Student: The target is the Doc toxin (death on curing protein) from Gammaproteobacteria: MKVVLLPFAKEDLLEIKYYLSKESPQATKIVGQKIKKSLSLLSENPYIGTIKEDGDILEWHIPGIPYTLPYRIINNQIQVLRVFHEAQNKPSKWELNQN

The starting nanobody, numbered sequentially, is: QVQLVESGGGLVQPGGSLRLSCAASGFTFSSYNMNWYRQVPGQGLEWVTSILKSGETYYADSVKGRFTVSRDNPKSTVSLQMNSLKPEDTGVYYCMAVRTPPNLTPHWGQGTQVTVSS

In silico complex, binder last:
Amino acid sequence: MKVVLLPFAKEDLLEIKYYLSKESPQATKIVGQKIKKSLSLLSENPYIGTIKEDGDILEWHIPGIPYTLPYRIINNQIQVLRVFHEAQNKPSKWELNQN
Amino acid sequence: QVQLVESGGGLVQPGGSLRLSCAASGFTFSSYNMNWYRQVPGQGLEWVTSILKSGETYYADSVKGRFTVSRDNPKSTVSLQMNSLKPEDTGVYYCMAVRTPPNLTPHWGQGTQVTVSS
Repeated sequence: MKVVLLPFAKEDLLEIKYYLSKESPQATKIVGQKIKKSLSLLSENPYIGTIKEDGDILEWHIPGIPYTLPYRIINNQIQVLRVFHEAQNKPSKWELNQN
Repeated sequence: QVQLVESGGGLVQPGGSLRLSCAASGFTFSSYNMNWYRQVPGQGLEWVTSILKSGETYYADSVKGRFTVSRDNPKSTVSLQMNSLKPEDTGVYYCMAVRTPPNLTPHWGQGTQVTVSS
């Protein structure tokens, strides 16, 4: 199943990459590999992760790093809404309209 | 008729163990990914672990190293061995079966209560 990063998720990923590249090349590589592996896993197994909002939103906590992928399954796609750092206050609702 | 029936829940002291079982019928069990979820008040259904039709396993960080999921395709069962139980593991545990894309209709069991209390 196709994985689509929505605009806010794309921006999150760029900000993470920029922040980590200033801190550690090793951390950038590890976090990048774990995010990529998680996107591949979701592509093959969309029903893995915590179910929110009556099954409309799922959350995949990426093993070994403090990032969560909120996503939904719609139009035969997996739409990743954000790449969220778990130390931040989680919103009560993930923003679906990003256009 | 798809049916999933969980069993093995109960009351246990912290540090104790339980083994949950999920008996499946009405579908080709070996073609399904099997999942354990638990009800967390106010937060929906928390994912605990998955065992794919390939046999590959995944665990939430909160249970990794303490819980072990397994499946027995000939018997159409999935099991969850829960060791070193903590009060935060308390909840209703649900078995869920789903195929890989494009056939993503999830099937849910009725749940079994696990209570970890000192």

Tutor: Every structure and effect on binding here is a computed prediction, not a measurement.

Student: In the first trial, the binder's CDR3 residue Val98 rests against target Tyr47. Does Val98Leu do anything to binding?

Tutor: Yes, it is predicted to weaken it greatly, and no reliable binding arrangement emerges. Leucine may be too long for the space beside Tyr47.

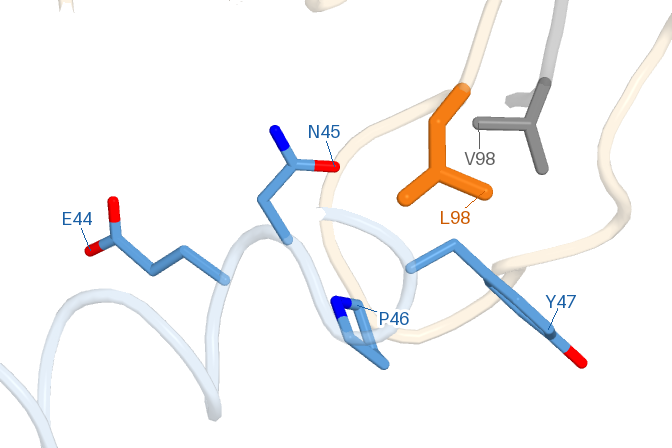
Val98Leu near target Pro46 and Tyr47, with the old side chain gray, the new one orange and target residues blue. Each close-up shows one of several predicted models, with close polar atoms joined by dashes; the discussion ignores those that don't recur across predictions.

Student: Leu52 in CDR2 touches target Asn45. What is your verdict on Leu52Phe: a help, a hindrance or neither?

Tutor: Neither, by prediction. The ring also reaches target Leu41 and Ile48, but without a clear benefit, so leucine stays.

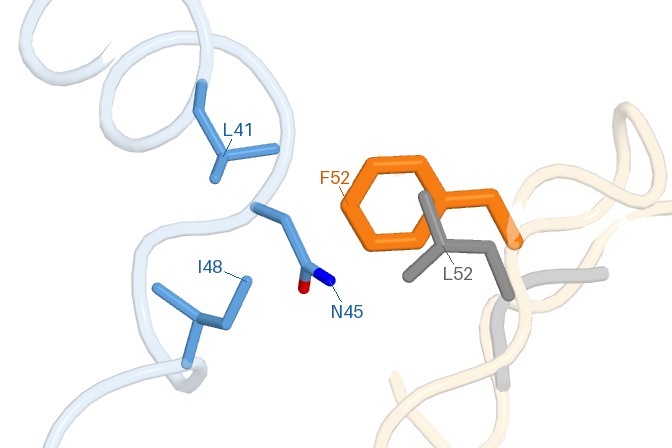
Leu52Phe with target Leu41, Asn45 and Ile48.

Student: Evaluate Leu52Thr at that same contact: better, worse or equivalent?

Tutor: A much worse predicted binder, with no dependable placement. Threonine is probably too short and polar to cover this surface.

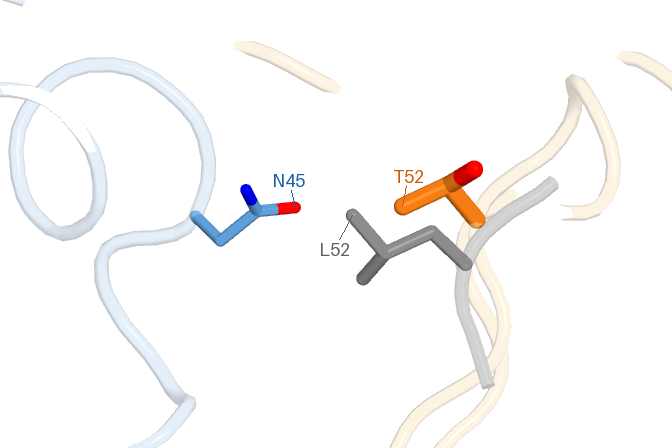
Leu52Thr beside target Asn45.

Student: Leu104 in CDR3 lies against target Met1 and Pro46. Is Leu104Ile stronger or weaker than the best design so far?

Tutor: Stronger, as modelled, so it is carried forward. Isoleucine keeps both contacts and adds target Tyr47 and Ile73, suggesting that its branching suits this hydrophobic patch.

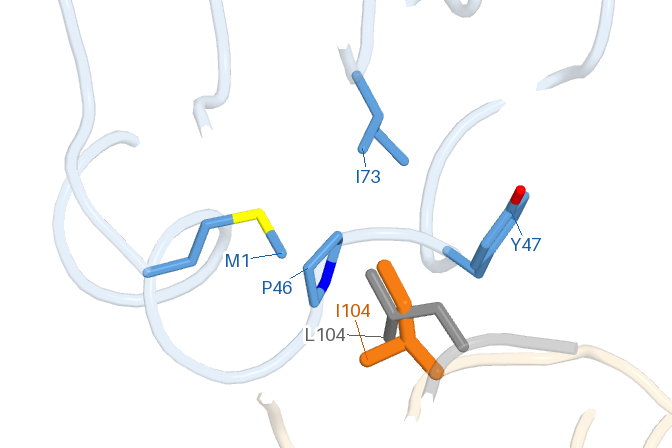
Leu104Ile with target Met1, Pro46, Tyr47 and Ile73.

Student: Thr100 in CDR3 grazes target Glu44. Does Thr100Val compromise recognition?

Tutor: Yes, predicted recognition suffers. Valine grazes Glu44 too, but binder Asn35 replaces Asn33 in hydrogen bonding to target Asn45, and binder Trp47 loses a backbone bond to target Ile48. The cost may be indirect.

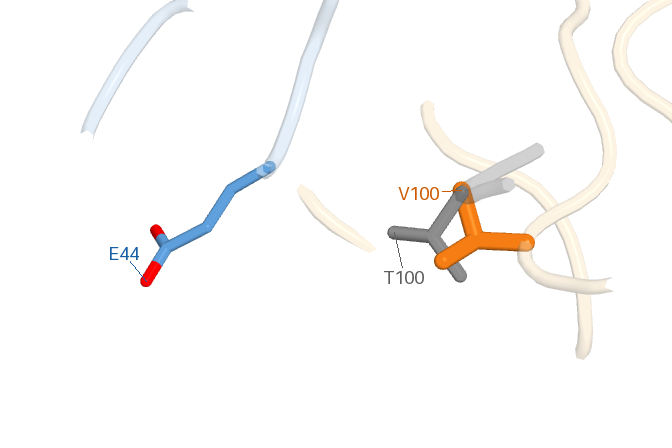
Thr100Val beside target Glu44.

Student: Pro101 in CDR3 touches target Met1, Glu44 and Pro46. Does Pro101Lys affect binding?

Tutor: Yes, it strengthens predicted binding greatly and is kept. Lysine makes no lasting target contact, but binder Asn33 switches from target Asn45 to a hydrogen bond with target Glu44's backbone, while binder Asn35 bonds to Asn45. Removing the rigid proline perhaps lets the loops settle differently.

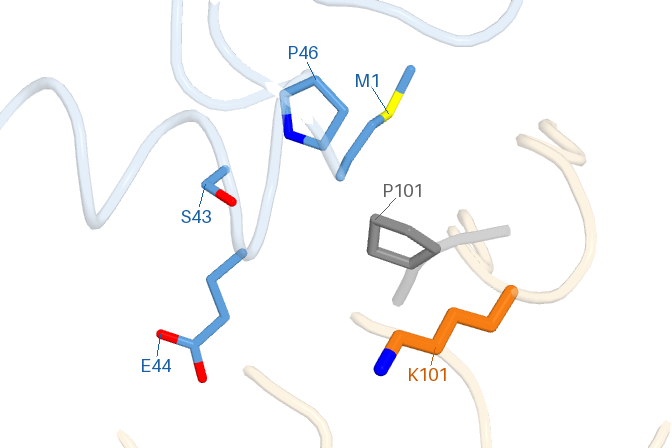
Pro101Lys near target Met1, Glu44 and Pro46.

Student: Asn35 in CDR1 and Ser50 in CDR2 both hydrogen bond to target Asn45, and Asn35 also touches target Tyr47. Do Asn35Ile and Ser50Ile together help or hinder?

Tutor: They are a large predicted hindrance, leaving no convincing complex. Isoleucine side chains cannot supply those bonds, a plausible cause, though neither change can be singled out.

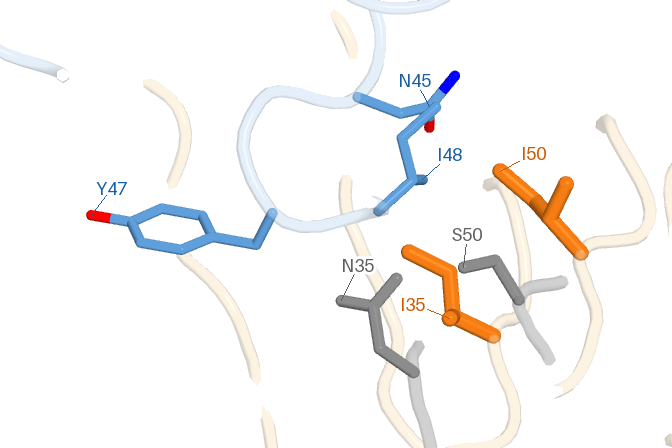
Asn35Ile and Ser50Ile near target Asn45, Tyr47 and Ile48.

Student: Tyr58 in CDR2 covers target Leu41 and Ile48. How do you rate Tyr58Met together with Asn35His?

Tutor: A much worse binder, computationally. His35 bonds to target Tyr47's backbone instead of Asn45, Met58 trades Leu41 for Asn45, and binder Asn33 loses its contacts. Either change could be unsettling the polar network.

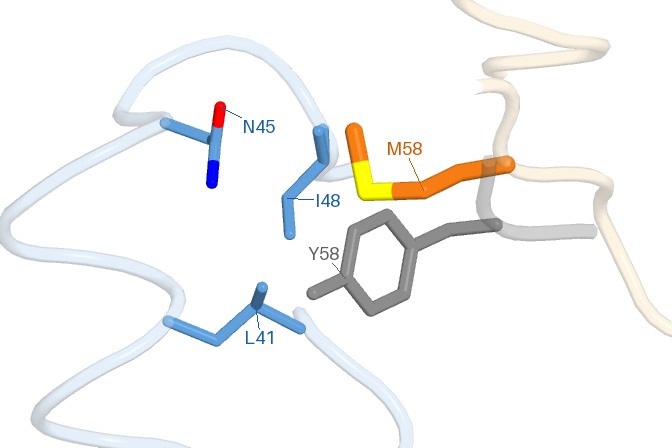
Tyr58Met with target Leu41, Asn45 and Ile48.

Student: Thr100 now rests on target Met1 and Pro46. Is a variant with Thr100Ile and Tyr58Thr stronger or weaker?

Tutor: Much weaker, in the prediction. Thr58 only skims target Leu41 and Ile48, Ile100 retains just Pro46, and some framework contacts disappear. Losing the aromatic ring may matter, but the pair does not isolate that.

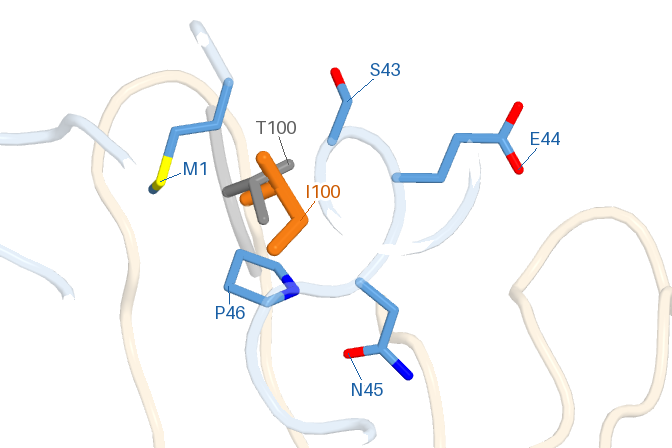
Thr100Ile near target Met1, Glu44 and Pro46.

Student: Ile104 contacts target Met1, Pro46, Tyr47 and Ile73, and its backbone bonds to target Asn76. Does Ile104Leu with Thr100Val compromise recognition?

Tutor: No, predicted recognition is about unchanged, and neither is kept. Val100 preserves threonine's contacts, while Leu104 gives up Ile73 and Asn76. A new hydrogen bond from binder Asp61 to target His61 might offset the losses.

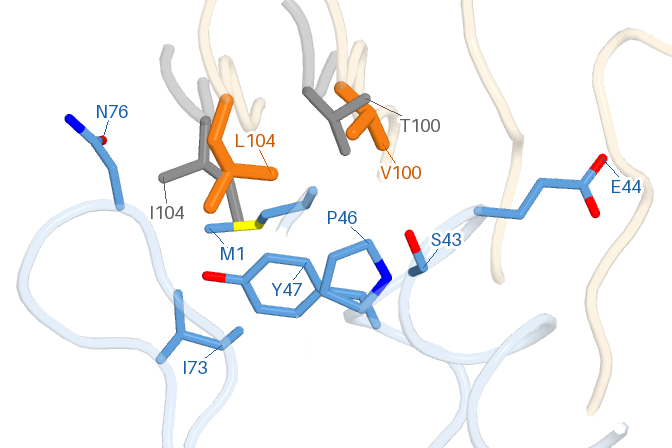
Ile104Leu and Thr100Val with target Met1, Pro46, Tyr47, Ile73 and Asn76.

Student: Asn103 in CDR3 hydrogen bonds to target Asn76. Does Asn103Pro do anything to binding?

Tutor: Yes, modelled binding weakens sharply. Proline makes no stable target contact. It cannot replace that bond, and it may also force the loop into an unsuitable shape.

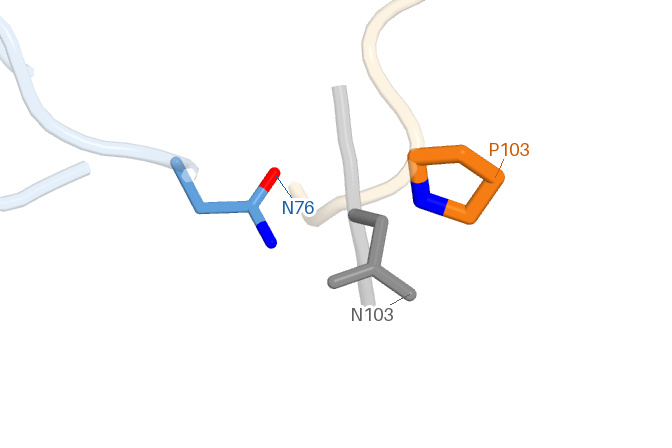
Asn103Pro near target Asn76.

Student: What is your verdict on Thr100Val alone, now that Lys101 is present and the threonine touches target Met1 and Pro46?

Tutor: Neither help nor hindrance is predicted, so threonine stays. Valine brushes the target only lightly, while binder Pro102 gains a backbone bond to target Asn76. The earlier penalty seems to depend on the neighboring loop sequence.

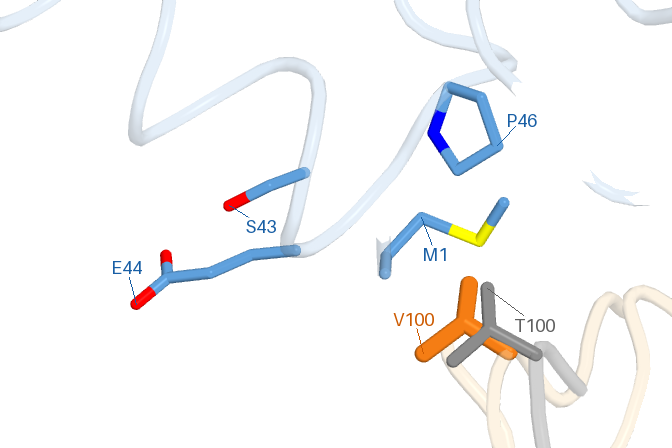
Thr100Val near target Met1, Ser43, Glu44 and Pro46.

Student: Leu52 now touches target Glu44 and Asn45, and Ile104 still fills its hydrophobic patch. Evaluate Leu52Phe with Ile104Leu.

Tutor: A better predicted binder, and both changes are carried forward. Phe52 adds target Leu41 and Ile48. Leu104 loses target Ile73 but keeps the backbone bond to Asn76, while the hydrogen bonds from binder Ser50 and Asn103 disappear. The ring's broader coverage may help, but neither change has been tried alone in this background.

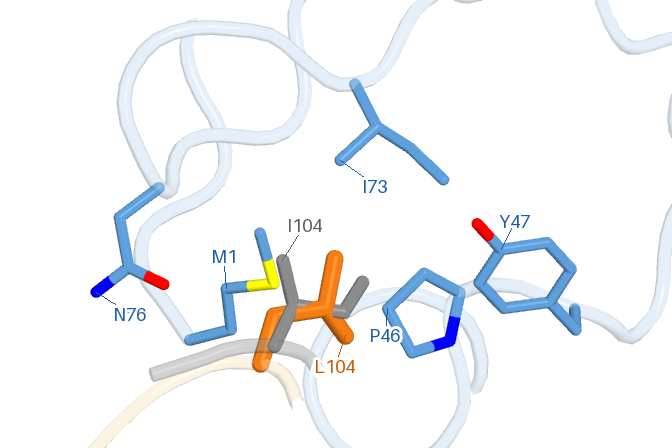
Ile104Leu with target Met1, Pro46, Tyr47, Ile73 and Asn76.

Student: Phe52 spans target Leu41, Glu44, Asn45 and Ile48. Is Phe52Val stronger or weaker than the best design so far?

Tutor: Far weaker, as computed. Valine merely grazes Asn45, and binder Asn35 loses its bond to that residue. Like threonine, valine is short and branches near the backbone, so reach probably matters beyond hydrophobicity.

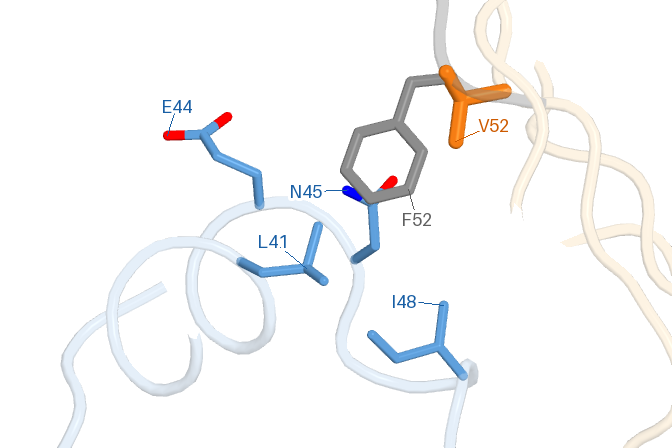
Phe52Val with target Leu41, Glu44, Asn45 and Ile48.

Student: Asn33 in CDR1 bonds to target Glu44's backbone and lies against target Asn45. Does Asn33Lys compromise recognition?

Tutor: Yes, severely in the prediction, which finds no trustworthy arrangement. Although Glu44 offers an opposite charge, lysine is probably too long for this close backbone contact.

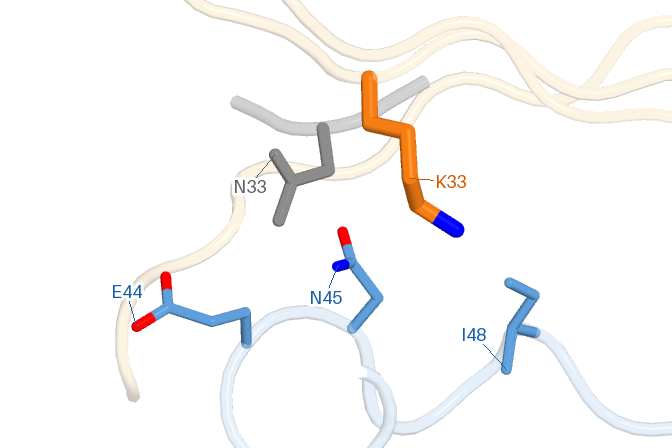
Asn33Lys near target Glu44, Asn45 and Ile48.

Student: Asn35 still contacts target Asn45 and Tyr47, while Asn103 now only brushes target Asn76. Do Asn35Trp and Asn103His together affect binding?

Tutor: Yes, they greatly weaken predicted binding, and the complex becomes uncertain. Tryptophan could crowd the space beside Asn45, though histidine may contribute too.

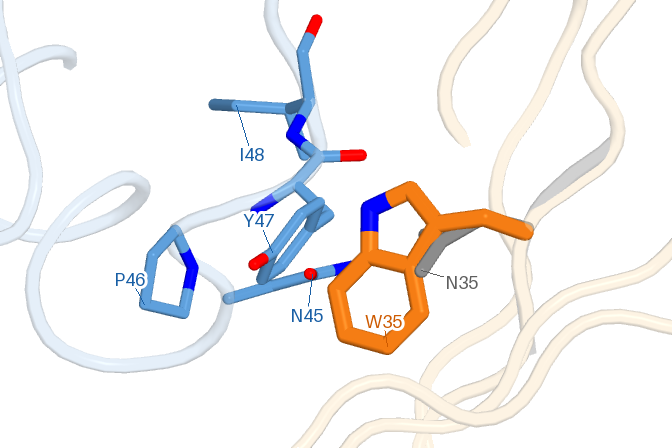
Asn35Trp laid onto the earlier design's pose, near target Asn45, Pro46 and Tyr47.

Student: And Asn35Ser alone, at that same site: help, hindrance or neither?

Tutor: A large predicted hindrance. Serine loses the bond to target Asn45 and hardly reaches target Tyr47, while binder Asn33 shifts from target Glu44 to bond with Asn45. Polarity alone seems insufficient without asparagine's length and amide group.

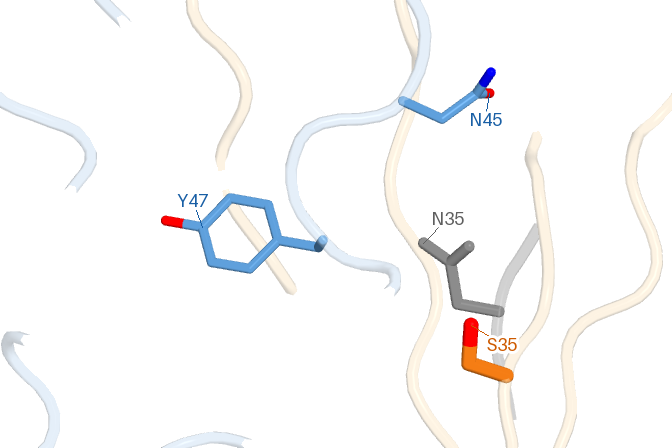
Asn35Ser with target Asn45 and Tyr47.

Student: Which design is best overall?

Tutor: The one carrying Leu52Phe and Pro101Lys, with position 104 back at leucine. It is predicted to bind far better than the start, with a confidently modelled interface: QVQLVESGGGLVQPGGSLRLSCAASGFTFSSYNMNWYRQVPGQGLEWVTSIFKSGETYYADSVKGRFTVSRDNPKSTVSLQMNSLKPEDTGVYYCMAVRTKPNLTPHWGQGTQVTVSS

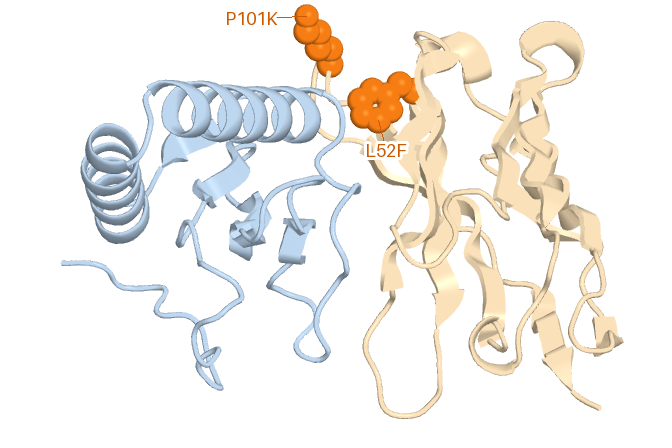
The final complex, with the target pale blue, the binder pale orange and side chains that differ from the start as orange spheres.

Student: What does this target want from a binder?

Tutor: The predictions favor a close fit around the target's stretch from Glu44 to Ile51. Binder Asn33 and Asn35 supply compact amides that bond to target Glu44's backbone and Asn45. Position 52 favors a large hydrophobic side chain, phenylalanine or leucine, with Tyr58 alongside on target Leu41.

Binder Val98 and Met96 meet target Tyr47, while leucine or isoleucine at 104 covers target Met1 and Pro46. Framework residues Tyr37, Leu45, Trp47 and Trp108 hold the target's Tyr47 to Ile51 segment through hydrophobic contacts and bonds to its backbone, though none is varied here.

The predictions also favor lysine over proline at 101 and keeping threonine at 100. They argue against short branched residues at 52, leucine at 98, lysine at 33, proline at 103 and replacing Asn35.